Scientist: The target is bacterial UvrABC system protein A, or a portion of it: MIDIDQSPIGRTPRSNPATYTGIFTPVRELFAGVPESRTRGYTPGRFSFNVKGGRCEACQGDGVIKVEMHFLPDIYVPCDQCKGKRYNRETLEVKYKGKNIHEVLEMTIEEARDFFDAVPALARKLQTLMEVGLSYIRLGQSATTLSGGEAQRVKTGA

The starting design is this 75-residue minibinder: PPMTKKERKELGLQIRSELEKLQNHKDPDVRKFTKVMLALINMYLEGIDAGENFSDDDLSKEQLENQIAYIKSLQ

In silico complex, binder last:
Amino acid sequence: MIDIDQSPIGRTPRSNPATYTGIFTPVRELFAGVPESRTRGYTPGRFSFNVKGGRCEACQGDGVIKVEMHFLPDIYVPCDQCKGKRYNRETLEVKYKGKNIHEVLEMTIEEARDFFDAVPALARKLQTLMEVGLSYIRLGQSATTLSGGEAQRVKTGA
Amino acid sequence: PPMTKKERKELGLQIRSELEKLQNHKDPDVRKFTKVMLALINMYLEGIDAGENFSDDDLSKEQLENQIAYIKSLQ
Repeated sequence: MIDIDQSPIGRTPRSNPATYTGIFTPVRELFAGVPESRTRGYTPGRFSFNVKGGRCEACQGDGVIKVEMHFLPDIYVPCDQCKGKRYNRETLEVKYKGKNIHEVLEMTIEEARDFFDAVPALARKLQTLMEVGLSYIRLGQSATTLSGGEAQRVKTGA
Repeated sequence: PPMTKKERKELGLQIRSELEKLQNHKDPDVRKFTKVMLALINMYLEGIDAGENFSDDDLSKEQLENQIAYIKSLQ
């Protein structure tokens, strides 16, 4: 029997299309290169939700907090400090072409393709994703939301 | 310690192998997840073979291992 007691609990949703395809590294480099980042001394690590510095410390970059329930299944709620944005306020103040890093991760592949049209390394990867039929997914979409949500997992994992 | 290129490739191949077991899963949501994840993992594996650098800051060993565990939980 597979253990299904809220299966995503130990599998924090930090992996996503941006991380698997190698898009996230050059995106972070673009953000670190804007004048505001240079003034603040921010490096690409500042724009990672996986390491300390720029991520929201309350949720450690997850954007959600697990609420453990007595006698009920655990639930995930948006982090009340970052409001699901994954980053601290100082990081979100930095913009590239008018968007902060959270807003970039919220783009669909199609939106990102247009946004990064002038960045060949990114445009090529985004185009490949569109050609395989994934124009509709978001760069920061977690692996667990790709499967139709946690409630369905409980029913299918029984 | 940072993952070697060899370690990254082995975990990616394991993810793909586990996903391939789900291609004909009874649940259409699992099949949809599997199709999307196979596309992503194939791009990941091709990037490794092409010499692209993947940072542990973007995709750590723990994240890859958690992905394997999640995929296995769907079987």

Where do they meet?

Colleague: The binder's second helix covers a largely nonpolar patch around target P17, Y20, L129 and L134. The following loop reaches target R28, N50 and K125, and the third helix lies by target R11, R14 and S15. Every structure and binding outcome here is computed from a modelled interface, not measured.

Scientist: What happens with binder mutations M to Q at position 37, F to N at 54 and N to Q at 66?

Colleague: Predicted binding is greatly reduced. Binder M37 rests against target Y20 and L146, and F54 against G22, but their polar replacements only graze the target. Q66 loses target R11, and the binder shifts. Lost nonpolar packing may be responsible, though no mutation is isolated.

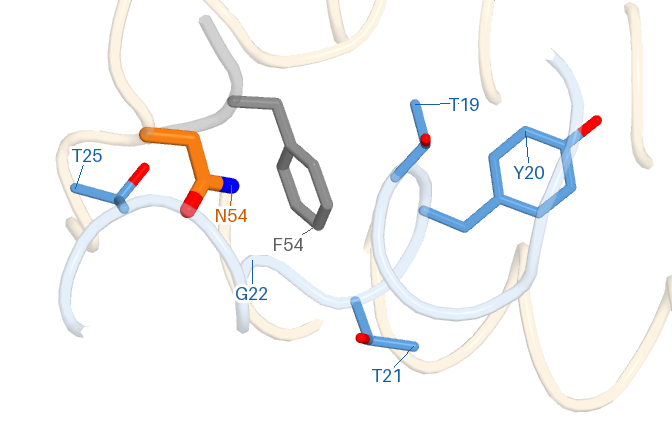
F to N at position 54 near target Y20, G22 and T25, with the old side chain gray, the new orange and target residues blue. Each close-up shows one of several predicted models, with close polar atoms joined by dashes; the text counts only contacts that most of the models share.

Scientist: And D to T at position 57, Q to D at 63 and N to D at 66?

Colleague: The modelled interface improves, making this the running best. In the third helix, binder D63 and D66 form salt bridges with target R14 and R11, which neutral amides cannot do. Loop residue T57 keeps the backbone hydrogen bond to target N50. Charge pairing is a plausible cause, but the three come together.

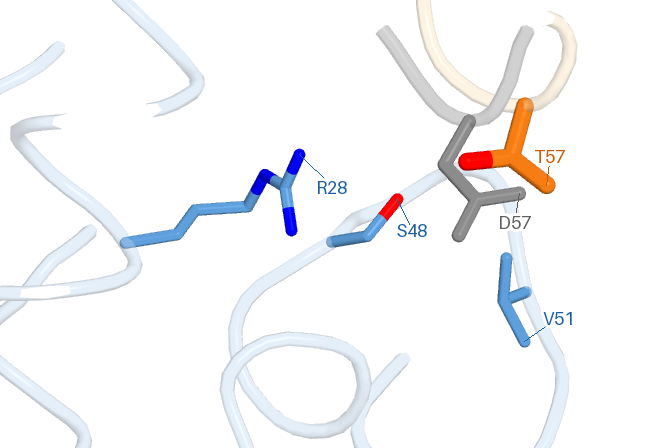
D to T at position 57, with target R28, S48 and V51.

Scientist: Building on that, Y to H at position 44?

Colleague: It is predicted to boost binding and is carried forward. Both rings lie against target Y20 from the second helix, but histidine also hydrogen-bonds to that residue's backbone, probably explaining the gain.

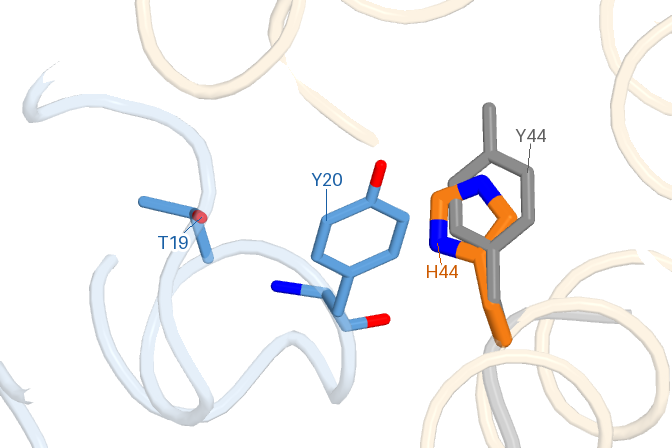
Y to H at position 44, with target T19 and Y20.

Scientist: How about M to V at position 43, D to Q at 63 and Y to K at 70?

Colleague: That variant is computed to be strongly unfavorable. Binder V43, shorter than methionine, no longer reaches target K125 or T128. Q63 gives up the salt bridge to target R14, and K70 loses the tyrosine's contacts with target G10 and T144. Any of these could contribute.

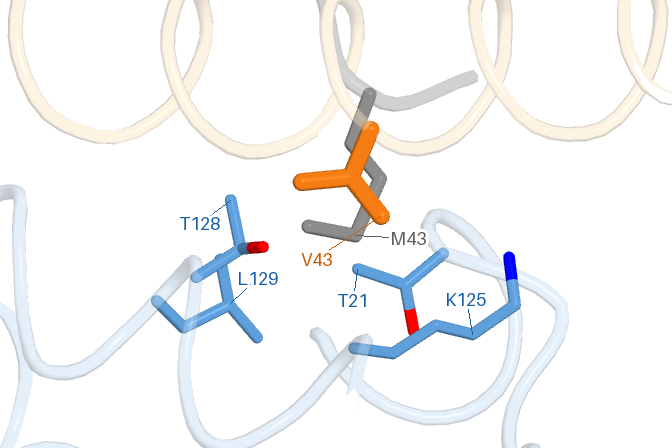
M to V at position 43, with target T21, K125, T128 and L129.

Scientist: K to R at position 61?

Colleague: Predicted binding is essentially unchanged, so the running best keeps lysine. Neither side chain makes lasting contact with the target from this third-helix position, and the charge stays the same.

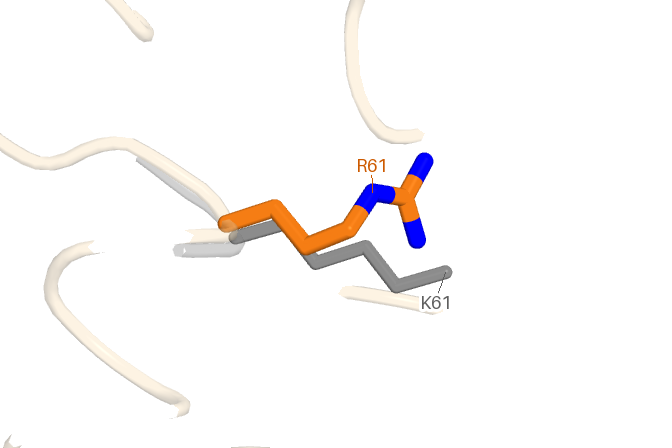
K to R at position 61, with no target residue close enough to draw.

Scientist: What of L to M at position 40, L to E at 64 and L to K at 74?

Colleague: The modelled interface deteriorates sharply. Binder M40 adds target I9 and T21 to leucine's contacts with P17 and Y20, but E64 nearly loses target Y20, and the pose moves. Position 74 stays off the target. A charge replacing nonpolar cover on that ring may be one cost.

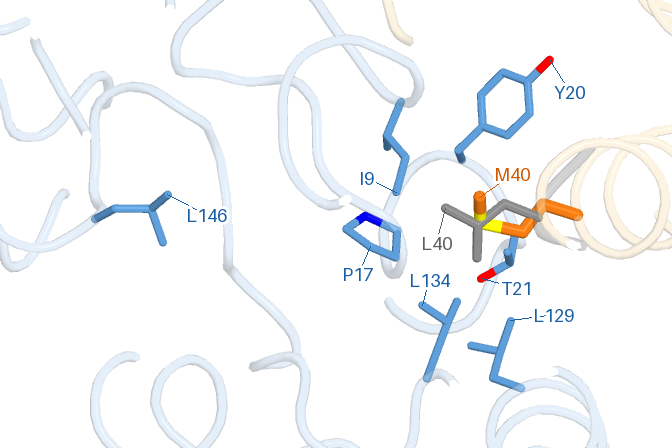
L to M at position 40, with target residues including I9, P17, Y20 and T21.

Scientist: L to Q at position 59, in the loop?

Colleague: This is predicted to diminish binding. Binder L59 nestles against target R14, T19 and Y20. Glutamine keeps the latter two and hydrogen-bonds to target S15, which apparently does not make up for the lost nonpolar packing.

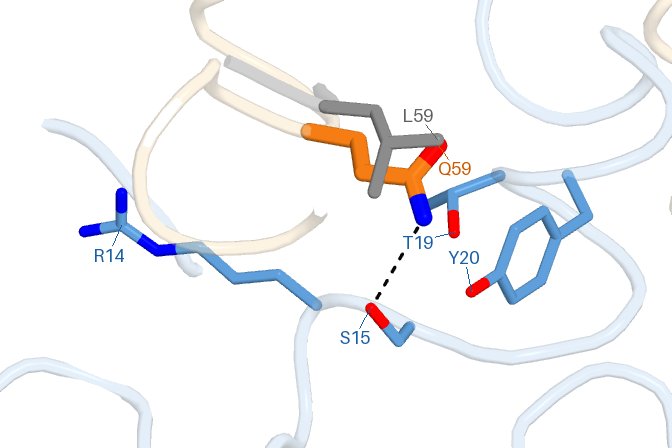
L to Q at position 59, with target R14, S15, T19 and Y20.

Scientist: Suppose we take V to I at position 36, D to N at 66 and Q to M at 67?

Colleague: The combination is predicted to be very damaging. The binder docks differently, with I36 trading target L146 for V132, and N66 and M67 lying by target P8. Methionine cannot reproduce binder Q67's hydrogen bonds to target S15 and Y20, which may help set the orientation.

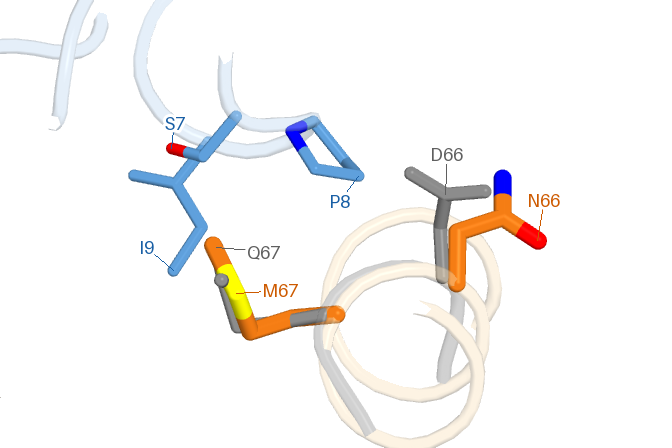
Q to M at position 67 and D to N at 66, with target S7, P8 and I9 and the old binder laid onto the new pose.

Scientist: L to G at position 59?

Colleague: Predicted binding is severely reduced. Without a side chain, this position only brushes target T19. The pose shifts, and binder D63 loses its packing against target R14. Together with the glutamine result, this suggests a need for nonpolar bulk, though glycine may also loosen the loop.

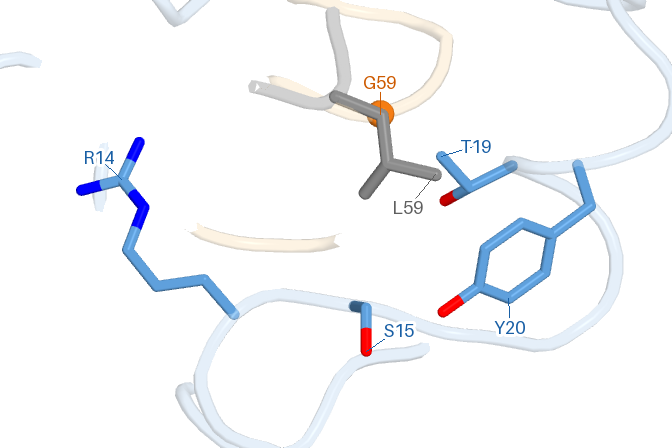
L to G at position 59, with target R14, S15, T19 and Y20.

Scientist: E to K at position 52?

Colleague: The mutation is computed to be unfavorable. Binder E52, in the loop, forms a salt bridge with target K125. Lysine puts two positive charges close together, so attraction presumably becomes repulsion.

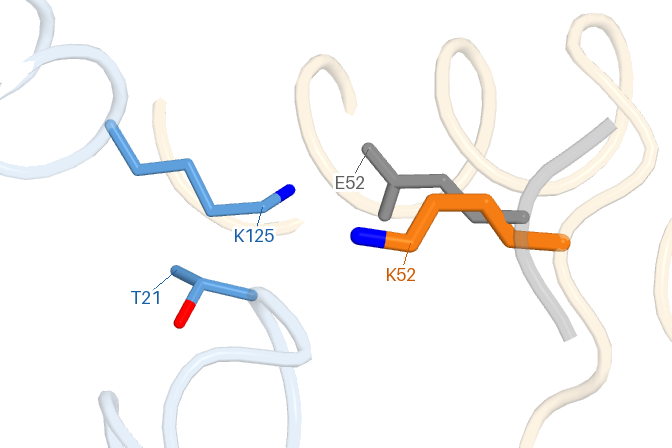
E to K at position 52, with target T21 and K125.

Scientist: What about L to Y at position 40, D to Q at 58 and Q to M at 67?

Colleague: The modelled interface deteriorates badly. No reliable pose emerges, so the new contacts are unknown. In the running best, binder L40 sits against target P17 and Y20, D58 pairs with target R28, and Q67 hydrogen-bonds to target S15 and Y20. This variant alters all three, leaving the cause open.

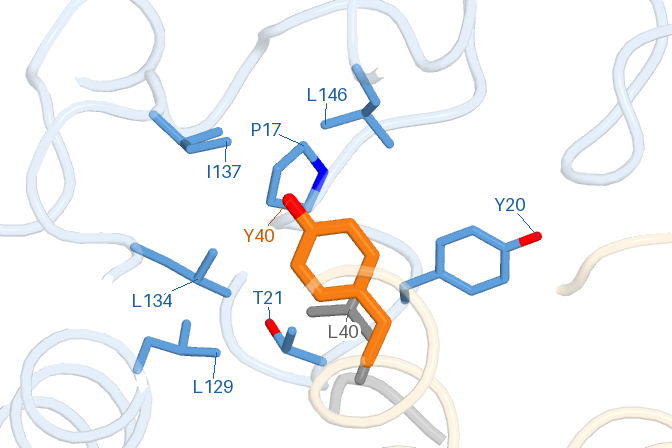
L to Y at position 40, with target residues including P17, Y20, L129 and L134.

Scientist: And F to Y at position 54, T to D at 57 and Q to M at 67?

Colleague: Together they are predicted to diminish binding. Binder Y54 and D57 preserve their predecessors' contacts. M67 exchanges the hydrogen bonds to target S15 and Y20 for packing against P13, and binder D63 loses its salt bridge to target R14. That casts suspicion on the methionine without proving it responsible.

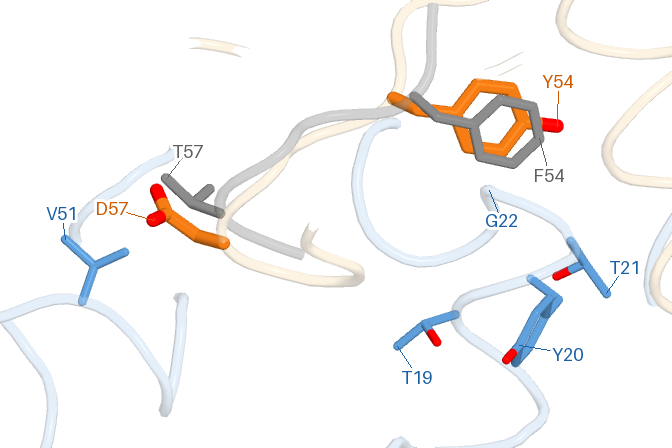
T to D at position 57 and F to Y at 54, with target residues including T21, G22 and V51.

Scientist: T to D at position 57 alone?

Colleague: It is predicted to be tolerated, with no clear change, and T57 stays. Both residues touch target V51 and bond to target N50 through their backbone, which either can supply. So the earlier gain probably comes from binder D63, D66 or both.

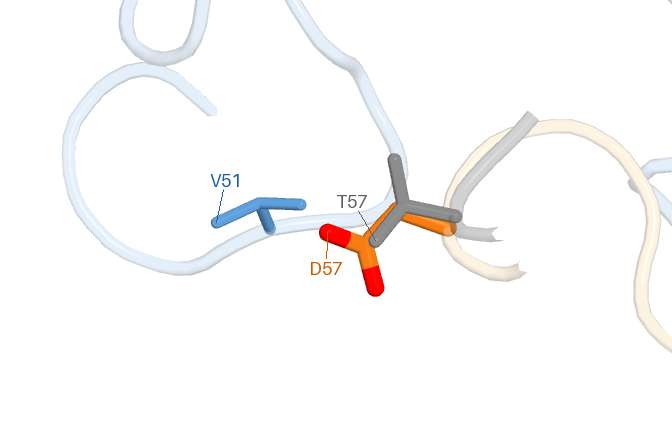
T to D at position 57, with target V51.

Scientist: I to W at position 41, in the second helix?

Colleague: Predicted binding is markedly reduced. Both side chains touch target Y20, but with tryptophan present, binder L64 loses that ring. Crowding is possible, though the contacts hardly explain so large a drop.

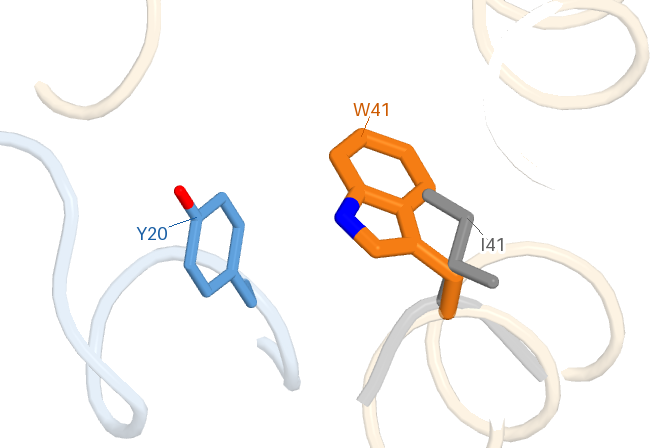
I to W at position 41, with target Y20.

Scientist: F to K at position 33, in the same helix?

Colleague: That is computed to be highly unfavorable. Binder F33 touches target A143, whereas lysine only skims target I2 and D3 in a different binding pose. A flexible, charged side chain seems a poor substitute for the ring.

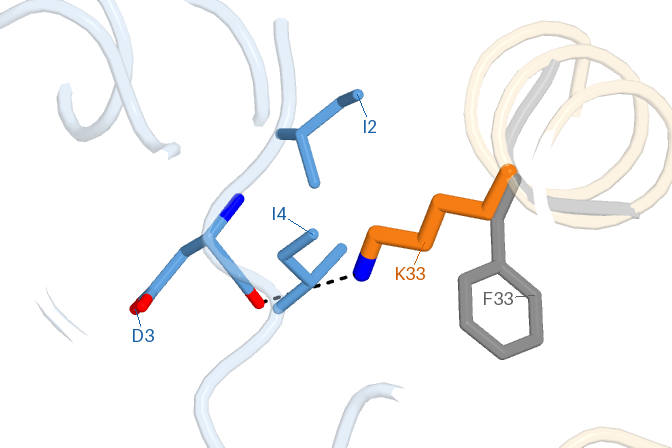
F to K at position 33, with target I2, D3 and I4 and the old binder laid onto the new pose.

Scientist: F to Y at position 33?

Colleague: This is predicted to be advantageous and becomes the running best. The pose shifts, and binder Y33 lies against target I2, I4 and I9, hydrogen-bonding to the I9 backbone. Binder M37 and L40 also gain that isoleucine, while M43 loses target L129. Keeping the ring and adding a hydroxyl probably anchors this arrangement.

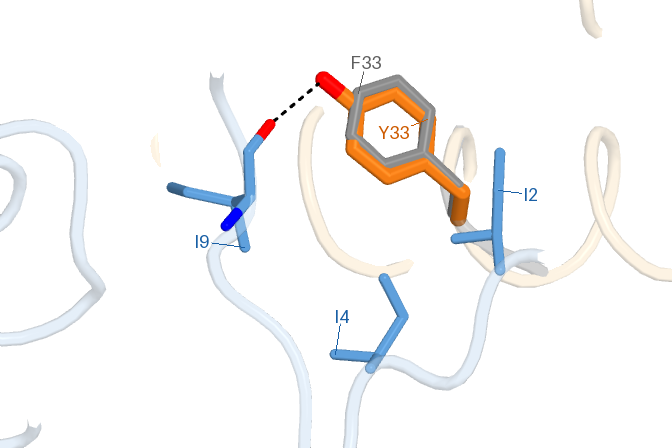
F to Y at position 33, with target I2, I4 and I9 and the old binder laid onto the new pose.

Scientist: From there, Y to L at position 33, L to Y at 40 and T to F at 57?

Colleague: The variant is predicted to diminish binding greatly. Binder Y40 spreads across target Y20, T21, L129 and L134, and F57 adds target G45. However, L33 touches only target S147, and binder positions 33, 37, 40 and 67 all lose target I9. That loss may outweigh the added packing, though the mutations' effects cannot be separated.

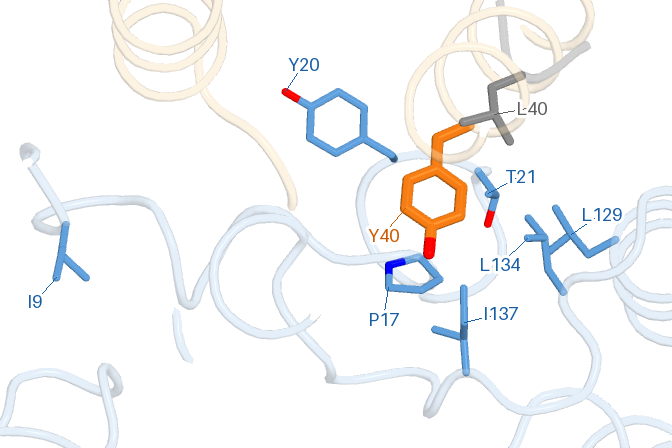
L to Y at position 40, with target residues including P17, Y20, L129 and L134.

Scientist: Which design is best overall?

Colleague: The one carrying F to Y at position 33, Y to H at 44, D to T at 57, Q to D at 63 and N to D at 66. Its modelled interface is confident, and predicted binding is greatly improved over the start: PPMTKKERKELGLQIRSELEKLQNHKDPDVRKYTKVMLALINMHLEGIDAGENFSDTDLSKEDLEDQIAYIKSLQ

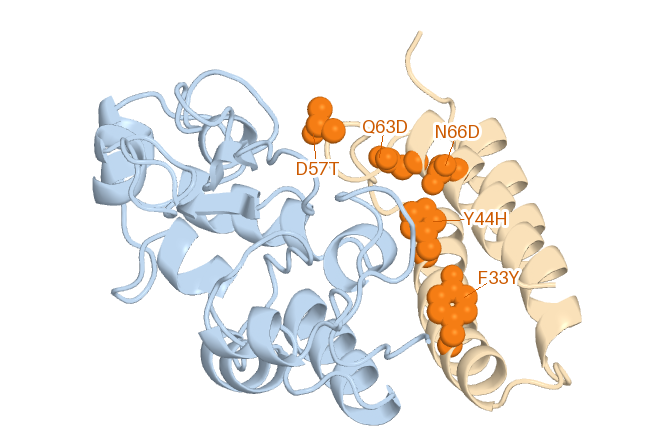
The final complex, with the target pale blue, the binder pale orange and side chains differing from the start as orange spheres.

Scientist: So what does this target want from a binder?

Colleague: The predictions favor nonpolar cover around target Y20, with binder I41 and L59 the best supported, joined by M37, L40 and L64. Binder M43 and F54 extend it to target T21. They also favor rings that hydrogen-bond to the target backbone, namely binder Y33 to I9 and H44 to Y20.

Around these, they favor acids facing the target's positive charges: binder E52 by K125, D58 by R28, D63 by R14 and D66 by R11. Binder Q67 seems worth keeping for its hydrogen bonds, although for 58, 63, 66 and 67 the evidence comes only from combined mutations. Position 57 accepts T or D, and 61 accepts K or R. The predictions argue against lysine at 33 or 52, tryptophan at 41, and glutamine or glycine at 59.